Mutating an antibody Fv against a DUF2059 domain protein from Aquimarina

The starting design is an antibody Fv that sits against a largely helical site on a DUF2059 domain-containing protein from Aquimarina. The target sequence may cover only one domain of that protein.

Target sequence: MKNRFIGLVLFFIISLQSIAQQPTLTESVTQYLNINGTTEQYEHAVSSLLVMLKQQYASKNVPDTVWDELSQHKPTAINQIKAMLVSAYRSHFDQVEINDMIDFYKTPTGQQMIKDQTKLTQEDRDKMSFFYNSPTGKKILDESDALNKSVSEISENWSRGLYKSMTALLAEKGYVL

Starting Fv: VH: QVQLQQSGPELVRPGASVKMSCKASGYFFLLYAIHWVKQRPGQALEWIGMIKPYNDKTTLNQKFRGKATLNVDKSSNTAYMQLSSLTSEDSAVYYCARKKGSTLYWGQGTTLTVSS VL: DIQMTQSPASLSASVGETVTITCRASENVFYRLTWYQQKQGKSPQLLVYNADKLAEGVPSRFSGSGSGTQFSLKINSLQPEDFGGYFCQHLLGLFWTFGGGTKLEVK

Here is the predicted structure of the unmutated complex.
Amino acid sequence: MKNRFIGLVLFFIISLQSIAQQPTLTESVTQYLNINGTTEQYEHAVSSLLVMLKQQYASKNVPDTVWDELSQHKPTAINQIKAMLVSAYRSHFDQVEINDMIDFYKTPTGQQMIKDQTKLTQEDRDKMSFFYNSPTGKKILDESDALNKSVSEISENWSRGLYKSMTALLAEKGYVL
Amino acid sequence: QVQLQQSGPELVRPGASVKMSCKASGYFFLLYAIHWVKQRPGQALEWIGMIKPYNDKTTLNQKFRGKATLNVDKSSNTAYMQLSSLTSEDSAVYYCARKKGSTLYWGQGTTLTVSS
Amino acid sequence: DIQMTQSPASLSASVGETVTITCRASENVFYRLTWYQQKQGKSPQLLVYNADKLAEGVPSRFSGSGSGTQFSLKINSLQPEDFGGYFCQHLLGLFWTFGGGTKLEVK
């Protein structure tokens, strides 16, 4: 079992695992949204929506346990918006382009851009320049307006649906404005 | 349609404070930063800073630290800027703006006149 | 911070002339440079985005060019309505910096 014939079997298994481990474009865009700060941004926005709802319902004496229950729906809301955003990104970028974007954002420079742009070093700016002068980087700039228009429309529709969903859940528990 | 509606003109004395507003509509307010910009008569625009409504985080131009304070009211979709210790140098039109990909949505401006 | 150096600060020209306004960025801003027209007492109006893309409704006599650190706005065959203020802005990152502006006046 530990000889050269097993080595051929392991190579075939490794090849299958490499193919099976290759992410789909949908999976790759999802990963990109996680590492470029988009998922975190929407998570904060949902939390802020719940704060806004608490303020609107202040006179209704909604128990904290009800708000905790509403907060349990946050992962579902985030998965919904991410699925919609994945569709938008797939219409603008191919697998190679998304892989390049993931590779850049995984770097310390890419992460520093998300965390605090005021602390970018000259070395960081040079790495940004190299990336944005690449074919993928130029494609990002060229598609920016069309993509941002789609994202804005998607997020507006999703946020209206989310608000309606949350107020419906409150109504099911006997709380209406 | 994205709209940024700013509060009306202000006439104030030196040393006072003023608070101006920028009411947003037509988009998910909590998702997008609001930026503030100053323009003195006949002068270039200056970026004051920005606030992210979803986490209340602000970033100010160093020139405006101690001068400008940025806030949001999430329930009314309104951003506020307070300017303190007013001098004649603060007399300007102030704009709020939001990023639209490669471009901006602009408010109509609020004129501040600081006069003794 | 990225500094924007715009020139000239003022420019006199006649109707029918062609003028060019320039902006230089202290660092690479790629294509993320925007040109605005601003009439006195009005909000800025978009002319060109991403260095060379005309905004909807902008006459074809306007054109933008450049990338990286050097950018130009060209106005061919000036019309009476073209006189006013012009400025550039970069949209890279959190910090916004504007060019110093160009006042285009009728000769």
């Amino acid at each position: 079992m530990k000889n050269r014939f097993i080595g051929l079997v392991l190579f075939f298994i490794i090849s299958l695992q490499s193919i099976a481990q290759q992410p789909t474009l949908t999976e790759s865009v999802t990963q990109y949204l996680n590492i470029n700060g988009t998922t975190e941004q929407y998570e904060h926005a949902v939390s802020s929506l719940l704060v806004m709802l608490k303020q609107q319902y202040a006179s209704k004496n909604v128990p904290d346990t009800v708000w905790d229950e509403l907060s349990q729906h946050k992962p579902t809301a985030i998965n919904q918006i991410k699925a919609m955003l994945v569709s938008a990104y797939r219409s603008h970028f191919d697998q190679v382009e998304i892989n390049d974007m993931i590779d850049f954002y995984k770097t310390p420079t890419g992460q520093q851009m998300i965390k605090d742009q005021t602390k970018l070093t000259q070395e960081d700016r040079d790495k940004m320049s190299f990336f944005y002068n690449s074919p993928t980087g130029k494609k990002i700039l060229d598609e920016s307006d069309a993509l941002n228009k789609s994202v804005s429309e998607i997020s507006e529709n999703w946020s209206r649906g989310l608000y309606k969903s949350m107020t419906a859940l409150l109504a099911e528990k006997g709380y209406v404005l | 349609q994205v709209q940024l509606q700013q509060s009306g003109p202000e006439l104030v004395r030196p040393g006072a404070s003023v608070k101006m507003s920028c009411k947003a509509s037509g988009y998910f307010f909590l998702l997008y930063a609001i930026h503030w910009v100053k323009q003195r008569p006949g002068q270039a625009l200056e970026w004051i800073g920005m606030i992210k409504p979803y986490n209340d985080k602000t970033t100010l131009n160093q020139k405006f630290r101690g001068k400008a304070t940025l806030n949001v009211d999430k329930s009314s979709n309104t951003a506020y800027m307070q300017l303190s210790s007013l001098t004649s140098e603060d007399s300007a039109v102030y704009y709020c703006a939001r990023k639209k990909g490669s471009t901006l949505y602009w408010g109509q401006g609020t004129t501040l006149t600081v006069s003794s | 911070d990225i500094q924007m150096t715009q020139s000239p600060a003022s420019l006199s020209a006649s109707v029918g002339e062609t003028v060019t306004i320039t902006c230089r960025a202290s660092e690479n801003v790629f294509y993320r440079l925007t040109w605005y027209q601003q009439k006195q007492g009005k909000s800025p109006q978009l002319l060109v985005y991403n260095a060379d893309k005309l905004a909807e409704g902008v006459p074809s006599r306007f054109s933008g060019s450049g990338s990286g650190t050097q950018f130009s706005l060209k106005i061919n065959s000036l019309q009476p309505e073209d006189f006013g203020g012009y400025f550039c802005q970069h949209l890279l990152g959190l910090f916004w910096t504007f060019g110093g502006g160009t006042k285009l006046e009728v000769k």

Residues are numbered sequentially along each chain, not by an antibody scheme. All structures and outcomes here come from computational predictions of the interface, not from measurements.

Heavy-chain Phe28, Leu30 and Leu31 in CDR-H1, together with Tyr54 in CDR-H2, lie along the target helix from Gln41 to Leu49, and Phe28 also reaches the target's Trp158 and Ser159. Heavy-chain Ser102 hydrogen-bonds to target Asp145. Light-chain Phe30, Tyr31 and Arg32 gather around target Leu141, while light-chain Leu94 and Phe95 meet the target loop at Gln117 and Thr118. Each candidate is one mutation made on the running best and compared with it.

Candidate 1. The predicted affinity class for heavy-chain Phe28Tyr is severely compromised. In the starting design this CDR-H1 ring rests against the target's Ala45, Trp158 and Ser159. With tyrosine, the Fv docks differently, and the residue ends up against target Met128 with a backbone hydrogen bond to Gln117. The only addition is a hydroxyl, so a reasonable inference is that the original site has no good place for a polar tip on the ring. The starting design remains the running best.

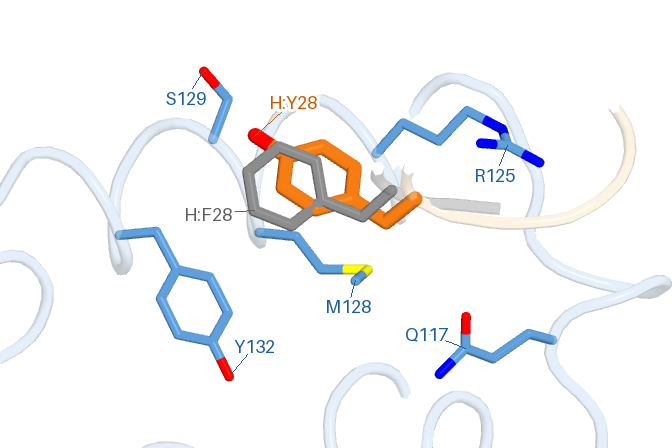
Heavy-chain Phe28Tyr with the old binder laid onto the new pose, showing the old side chain in gray, the new one in orange, and target Gln117, Arg125, Met128, Ser129 and Tyr132 in blue. These views use one predicted model apiece and draw its polar contacts as dashes; the text counts only contacts that most of the models share.

Candidate 2. Light-chain Tyr49Phe is predicted to be affinity-preserving. This framework tyrosine leans against target Asp145, whereas phenylalanine only grazes it. The hydroxyl has no hydrogen bond to the target to lose, and the contact seems to contribute little. With no gain to keep, Tyr49 stays.

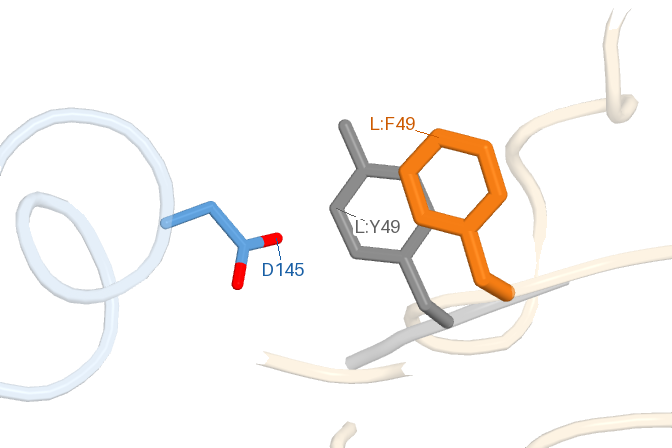
Light-chain Tyr49Phe beside target Asp145.

Candidate 3. With heavy-chain Ser102Phe, the binder is expected to hold the target far less firmly. The CDR-H3 serine hydrogen-bonds to target Asp145 through both its backbone and its side chain, while the variant has no reliable docking arrangement from which to read contacts. Phenylalanine cannot replace the hydroxyl's bond, and it probably crowds a carboxylate that is better served by a small donor. Ser102 is kept.

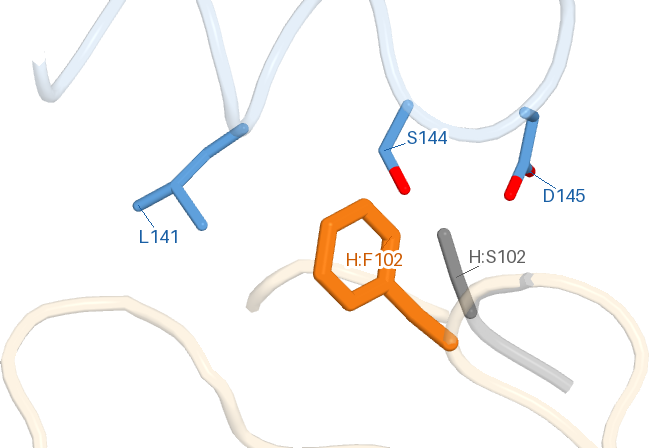
Heavy-chain Ser102Phe, with the variant laid onto the earlier design's pose, near target Leu141, Ser144 and Asp145.

Candidate 4. If heavy-chain Leu30Phe goes ahead, the running best is predicted to be outperformed. Leucine at this CDR-H1 position touches the target's Ser48 and Leu49. Phenylalanine keeps both and extends to Ala45 and Met52, covering successive turns of the helix. That mostly nonpolar strip appears to have room for a larger, flat side chain. Nearby, contact with target Ala45 passes from heavy-chain Tyr54 to Leu31, and heavy-chain Ser75 gains a backbone hydrogen bond to target Gln55. Phe30 is carried forward in the new running best.

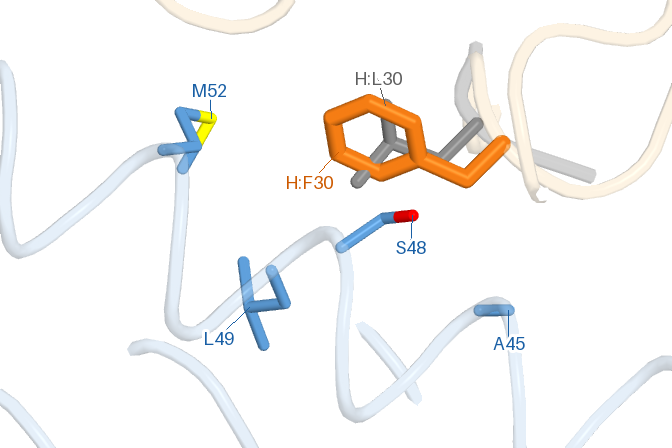
Heavy-chain Leu30Phe with target Ala45, Ser48, Leu49 and Met52.

Candidate 5. For light-chain Tyr31Phe, the predicted affinity class is severely compromised. In the running best, this CDR-L1 tyrosine lies against the target's Leu141 and Asp142, hydrogen-bonding to their backbone and to the Asp142 side chain. Phenylalanine keeps the ring but cannot make those bonds, and the variant yields no trustworthy placement on the target. The hydroxyl is the likely reason, so Tyr31 stays. Compare light-chain Tyr49, where the same substitution removes a hydroxyl that has no partner on the target.

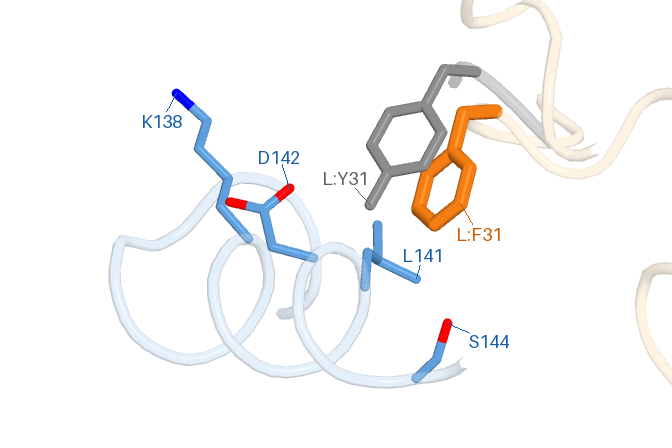
Light-chain Tyr31Phe near target Lys138, Leu141, Asp142 and Ser144.

Candidate 6. Light-chain Glu27Phe is predicted to be strongly affinity-lowering. The CDR-L1 glutamate forms a salt bridge with target Arg125, and phenylalanine can only lie against that arginine. The Fv moves on the target, and heavy-chain Ser102 loses its backbone hydrogen bond to target Asp145. Light-chain Arg32 gains a salt bridge to Asp145 and heavy-chain Asn55 meets target His44, but these do not make up the difference. The original charge pair may help hold the Fv in register, and Glu27 is retained.

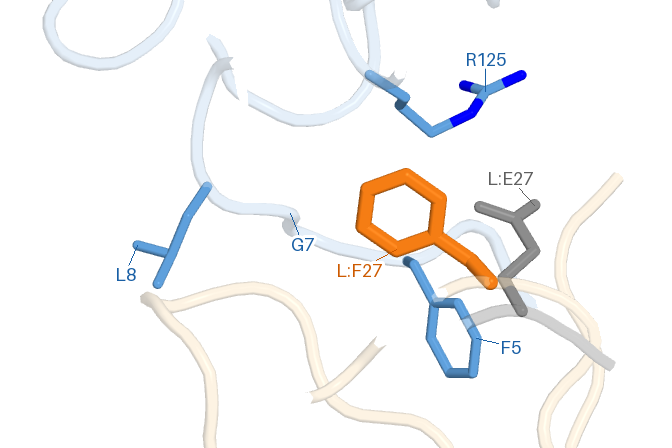
Light-chain Glu27Phe with target Phe5, Gly7, Leu8 and Arg125.

Candidate 7. With heavy-chain Tyr54Arg, the modelled hold on the target is much weaker. The CDR-H2 tyrosine sits against the target's Gln41 and His44, with a backbone hydrogen bond to Ser48. The arginine variant cannot be placed with confidence, so any explanation has to come from the old contacts. A broad ring probably suits this helix face better than a flexible, charged chain that finds no acidic partner among those residues. The mutation is dropped.

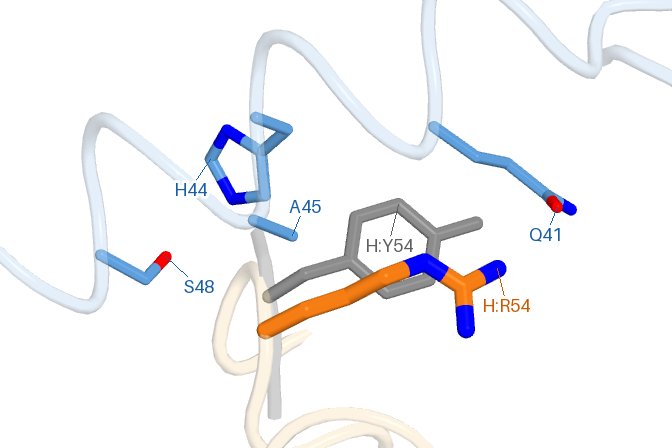
Heavy-chain Tyr54Arg near target Gln41, His44, Ala45 and Ser48.

Candidate 8. If light-chain Gly93Asn goes ahead, the running best is expected to be roughly matched. Glycine in CDR-L3 only brushes target Gln117, and asparagine finds no consistent partner. The salt bridge from light-chain Arg32 to target Asp145 appears again, with no clear benefit. Position 93 seems to accept this side chain without putting it to use, and Gly93 stays.

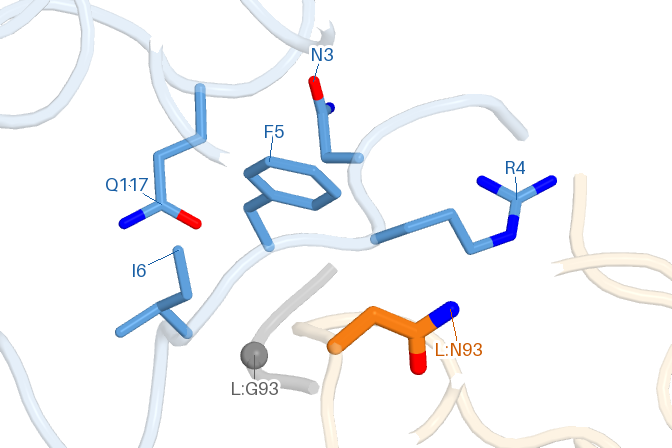
Light-chain Gly93Asn with target Asn3, Arg4, Phe5, Ile6 and Gln117.

Candidate 9. The predicted affinity class for light-chain Phe95Leu is improved. Phenylalanine at this CDR-L3 position contacts target Thr118, while leucine contacts both Thr118 and Gln117. The smaller, branched side chain may settle against this loop more easily than a rigid ring does. It is the reverse of the swap at heavy-chain position 30, which suggests that local shape matters more than size alone. Leu95 joins heavy-chain Phe30 in the running best.

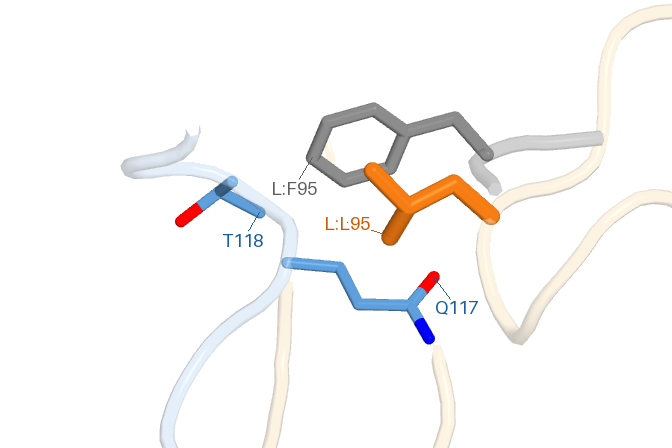
Light-chain Phe95Leu against target Gln117 and Thr118.

Candidate 10. Light-chain Glu27Tyr is predicted to be strongly affinity-lowering. Like phenylalanine, tyrosine rests against target Arg125 where glutamate forms a salt bridge. Heavy-chain Phe28 loses its contact with target Trp158 and its backbone hydrogen bond to Glu156, and heavy-chain Ser75 loses its backbone bond to target Gln55. Light-chain Arg32 once more pairs with target Asp145 without rescuing the design. A hydroxyl on the ring appears to be no substitute for the negative charge, so Glu27 stays.

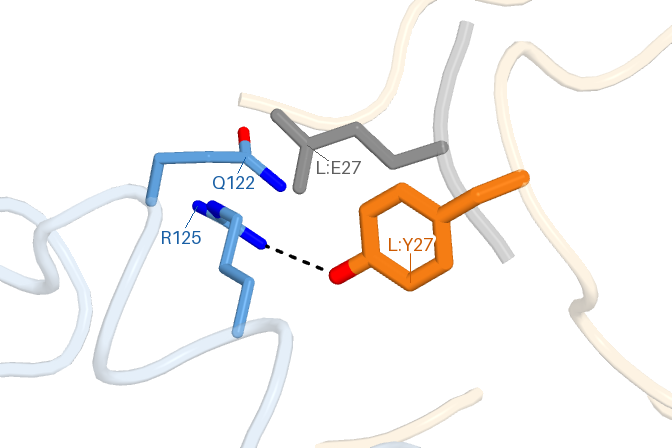
Light-chain Glu27Tyr beside target Gln122 and Arg125.

Candidate 11. With light-chain Asn50Asp, the binder is predicted to grip the target far less firmly. The CDR-L2 asparagine hydrogen-bonds to target Asp145, but aspartate makes only glancing contact. Heavy-chain Ser102 also loses its backbone and side-chain bonds to Asp145. The shape hardly changes, so the likely cause is the exchange of an amide donor for a negative charge beside another carboxylate. Asn50 is kept.

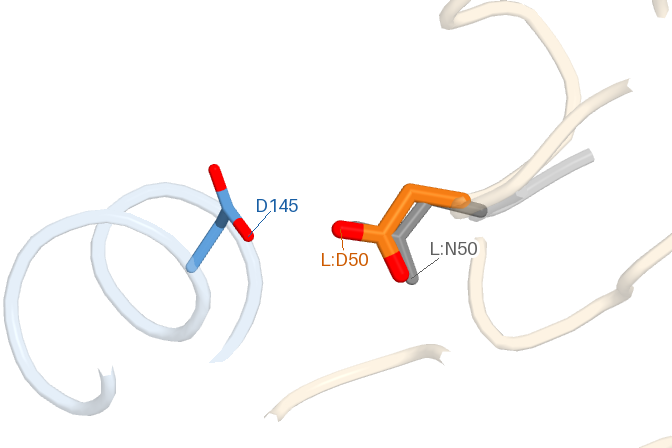
Light-chain Asn50Asp next to target Asp145.

Candidate 12. If light-chain Glu27Lys goes ahead, the running best is expected to remain the better binder. Lysine hydrogen-bonds to target Gln122, but it replaces the salt bridge with a positive charge close to Arg125. Light-chain Tyr31 gains contact with target Asp142, while light-chain Leu95 comes away from target Gln117 and Thr118. The drop is plain, though smaller than with either aromatic residue, so repulsion alone cannot explain the series. What all three replacements share is loss of the salt bridge, and Glu27 stays.

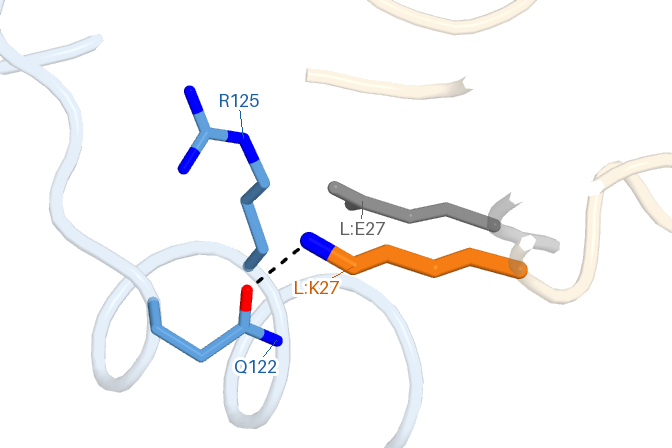
Light-chain Glu27Lys beside target Gln122 and Arg125.

Candidate 13. For heavy-chain Leu31Val, the predicted affinity class is severely compromised. Valine keeps this CDR-H1 position's backbone hydrogen bond to target Gln41 and its contacts with Gln41 and Tyr42, but no longer reaches Ala45. The backbone bonds from heavy-chain Phe28 to target Glu156 and from heavy-chain Tyr54 to target Ser48 also disappear. That is a large cost for one carbon, perhaps because the shorter, beta-branched side chain changes how the neighbouring loops sit. Leu31 is retained.

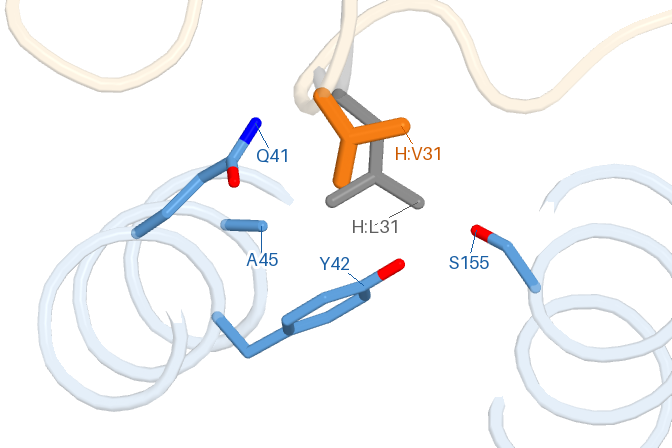
Heavy-chain Leu31Val with target Gln41, Tyr42, Ala45 and Ser155.

Candidate 14. Heavy-chain Phe28Tyr, now made on the running best with heavy-chain Phe30 and light-chain Leu95, is predicted to be strongly affinity-lowering. Phenylalanine here nestles among the target's Ala45, Leu49, Trp158 and Ser159, with a backbone hydrogen bond to Glu156. Tyrosine instead lies along Glu156, Ser159 and Arg160, hydrogen-bonding to Ser159, and the Fv is displaced. Heavy-chain Phe30 loses target Met52, and heavy-chain Leu31 loses target Tyr42 and its backbone bond to Gln41. In both backgrounds the tyrosine leaves the largely hydrophobic site, which suggests that the hydroxyl does not fit there. Phe28 stays.

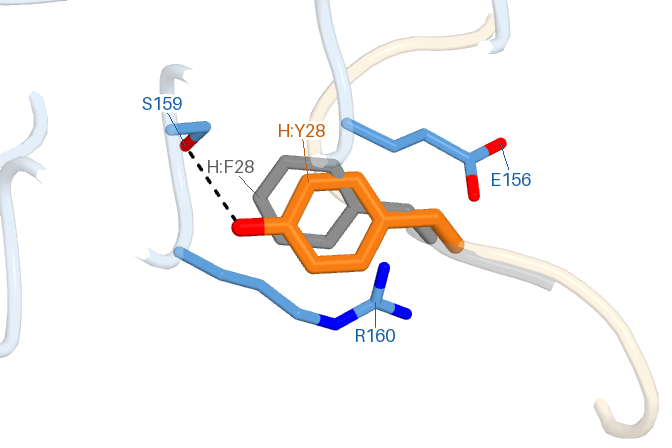
Heavy-chain Phe28Tyr, with the old binder laid onto the new pose, near target Glu156, Ser159 and Arg160.

Candidate 15. With heavy-chain Tyr54Trp, the binder is predicted to hold the target more firmly. Tryptophan has the same partners as tyrosine, resting against the target's Gln41 and His44 and keeping the backbone hydrogen bond to Ser48. The contacts therefore do not explain the gain, although the larger indole may cover the same surface more fully. Taken with the arginine result, this points to a preference for a broad aromatic face. Trp54 is carried forward.

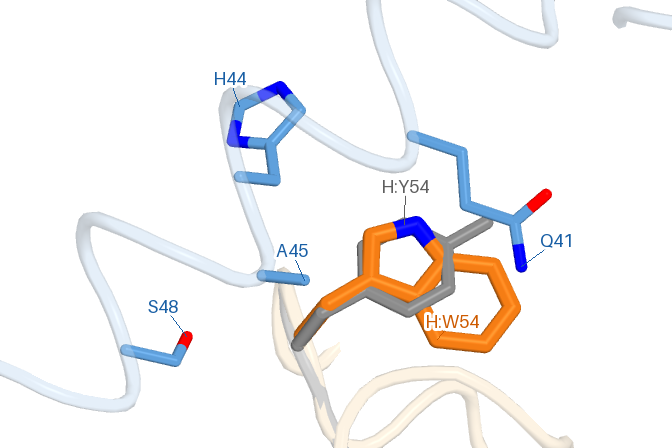
Heavy-chain Tyr54Trp with target Gln41, His44, Ala45 and Ser48.

The best design overall combines heavy-chain Leu30Phe/Tyr54Trp with light-chain Phe95Leu. It is predicted to bind far better than the starting design, and its interface is modelled with confidence.

Final Fv: VH: QVQLQQSGPELVRPGASVKMSCKASGYFFFLYAIHWVKQRPGQALEWIGMIKPWNDKTTLNQKFRGKATLNVDKSSNTAYMQLSSLTSEDSAVYYCARKKGSTLYWGQGTTLTVSS VL: DIQMTQSPASLSASVGETVTITCRASENVFYRLTWYQQKQGKSPQLLVYNADKLAEGVPSRFSGSGSGTQFSLKINSLQPEDFGGYFCQHLLGLLWTFGGGTKLEVK

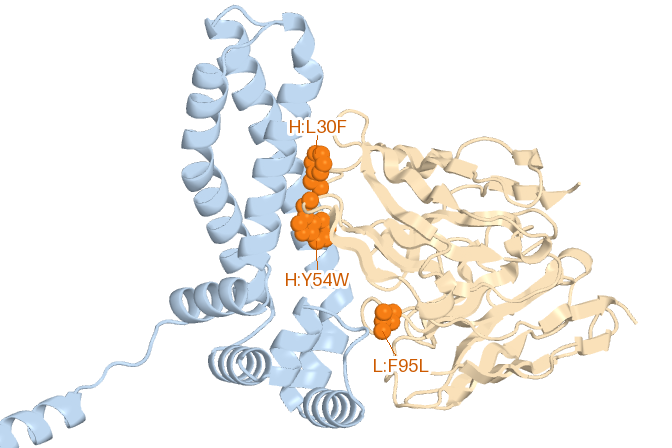
The whole final complex, with the target in pale blue, the binder in pale orange and the side chains that differ from the start as orange spheres.

Against this target, the predictions favor close hydrophobic and aromatic coverage of the helix from Gln41 to Met52. On the heavy chain, that means phenylalanine at 28 reaching toward target Trp158, phenylalanine at 30 extending to Met52, leucine at 31 reaching Ala45, and tryptophan at 54 against Gln41 and His44. At the target's Gln117 and Thr118, they favor leucine over phenylalanine at light-chain position 95.

Among the polar contacts, they favor compact, neutral hydrogen-bond donors for target Asp145, supplied by heavy-chain Ser102 and light-chain Asn50, and a negative charge for target Arg125, supplied by light-chain Glu27. Light-chain Tyr31 is also worth keeping, given the predicted cost of removing its hydroxyl, although it is not among the final model's main contacts. Light-chain positions 49 and 93 tolerate the substitutions tried but gain nothing from them.

The changes to avoid on the heavy chain are a hydroxyl on the ring at 28, a shorter side chain at 31, arginine at 54 and a bulky ring at 102. On the light chain, the predictions argue against an acid at 50 and against trading the glutamate at 27 for a ring or a positive charge.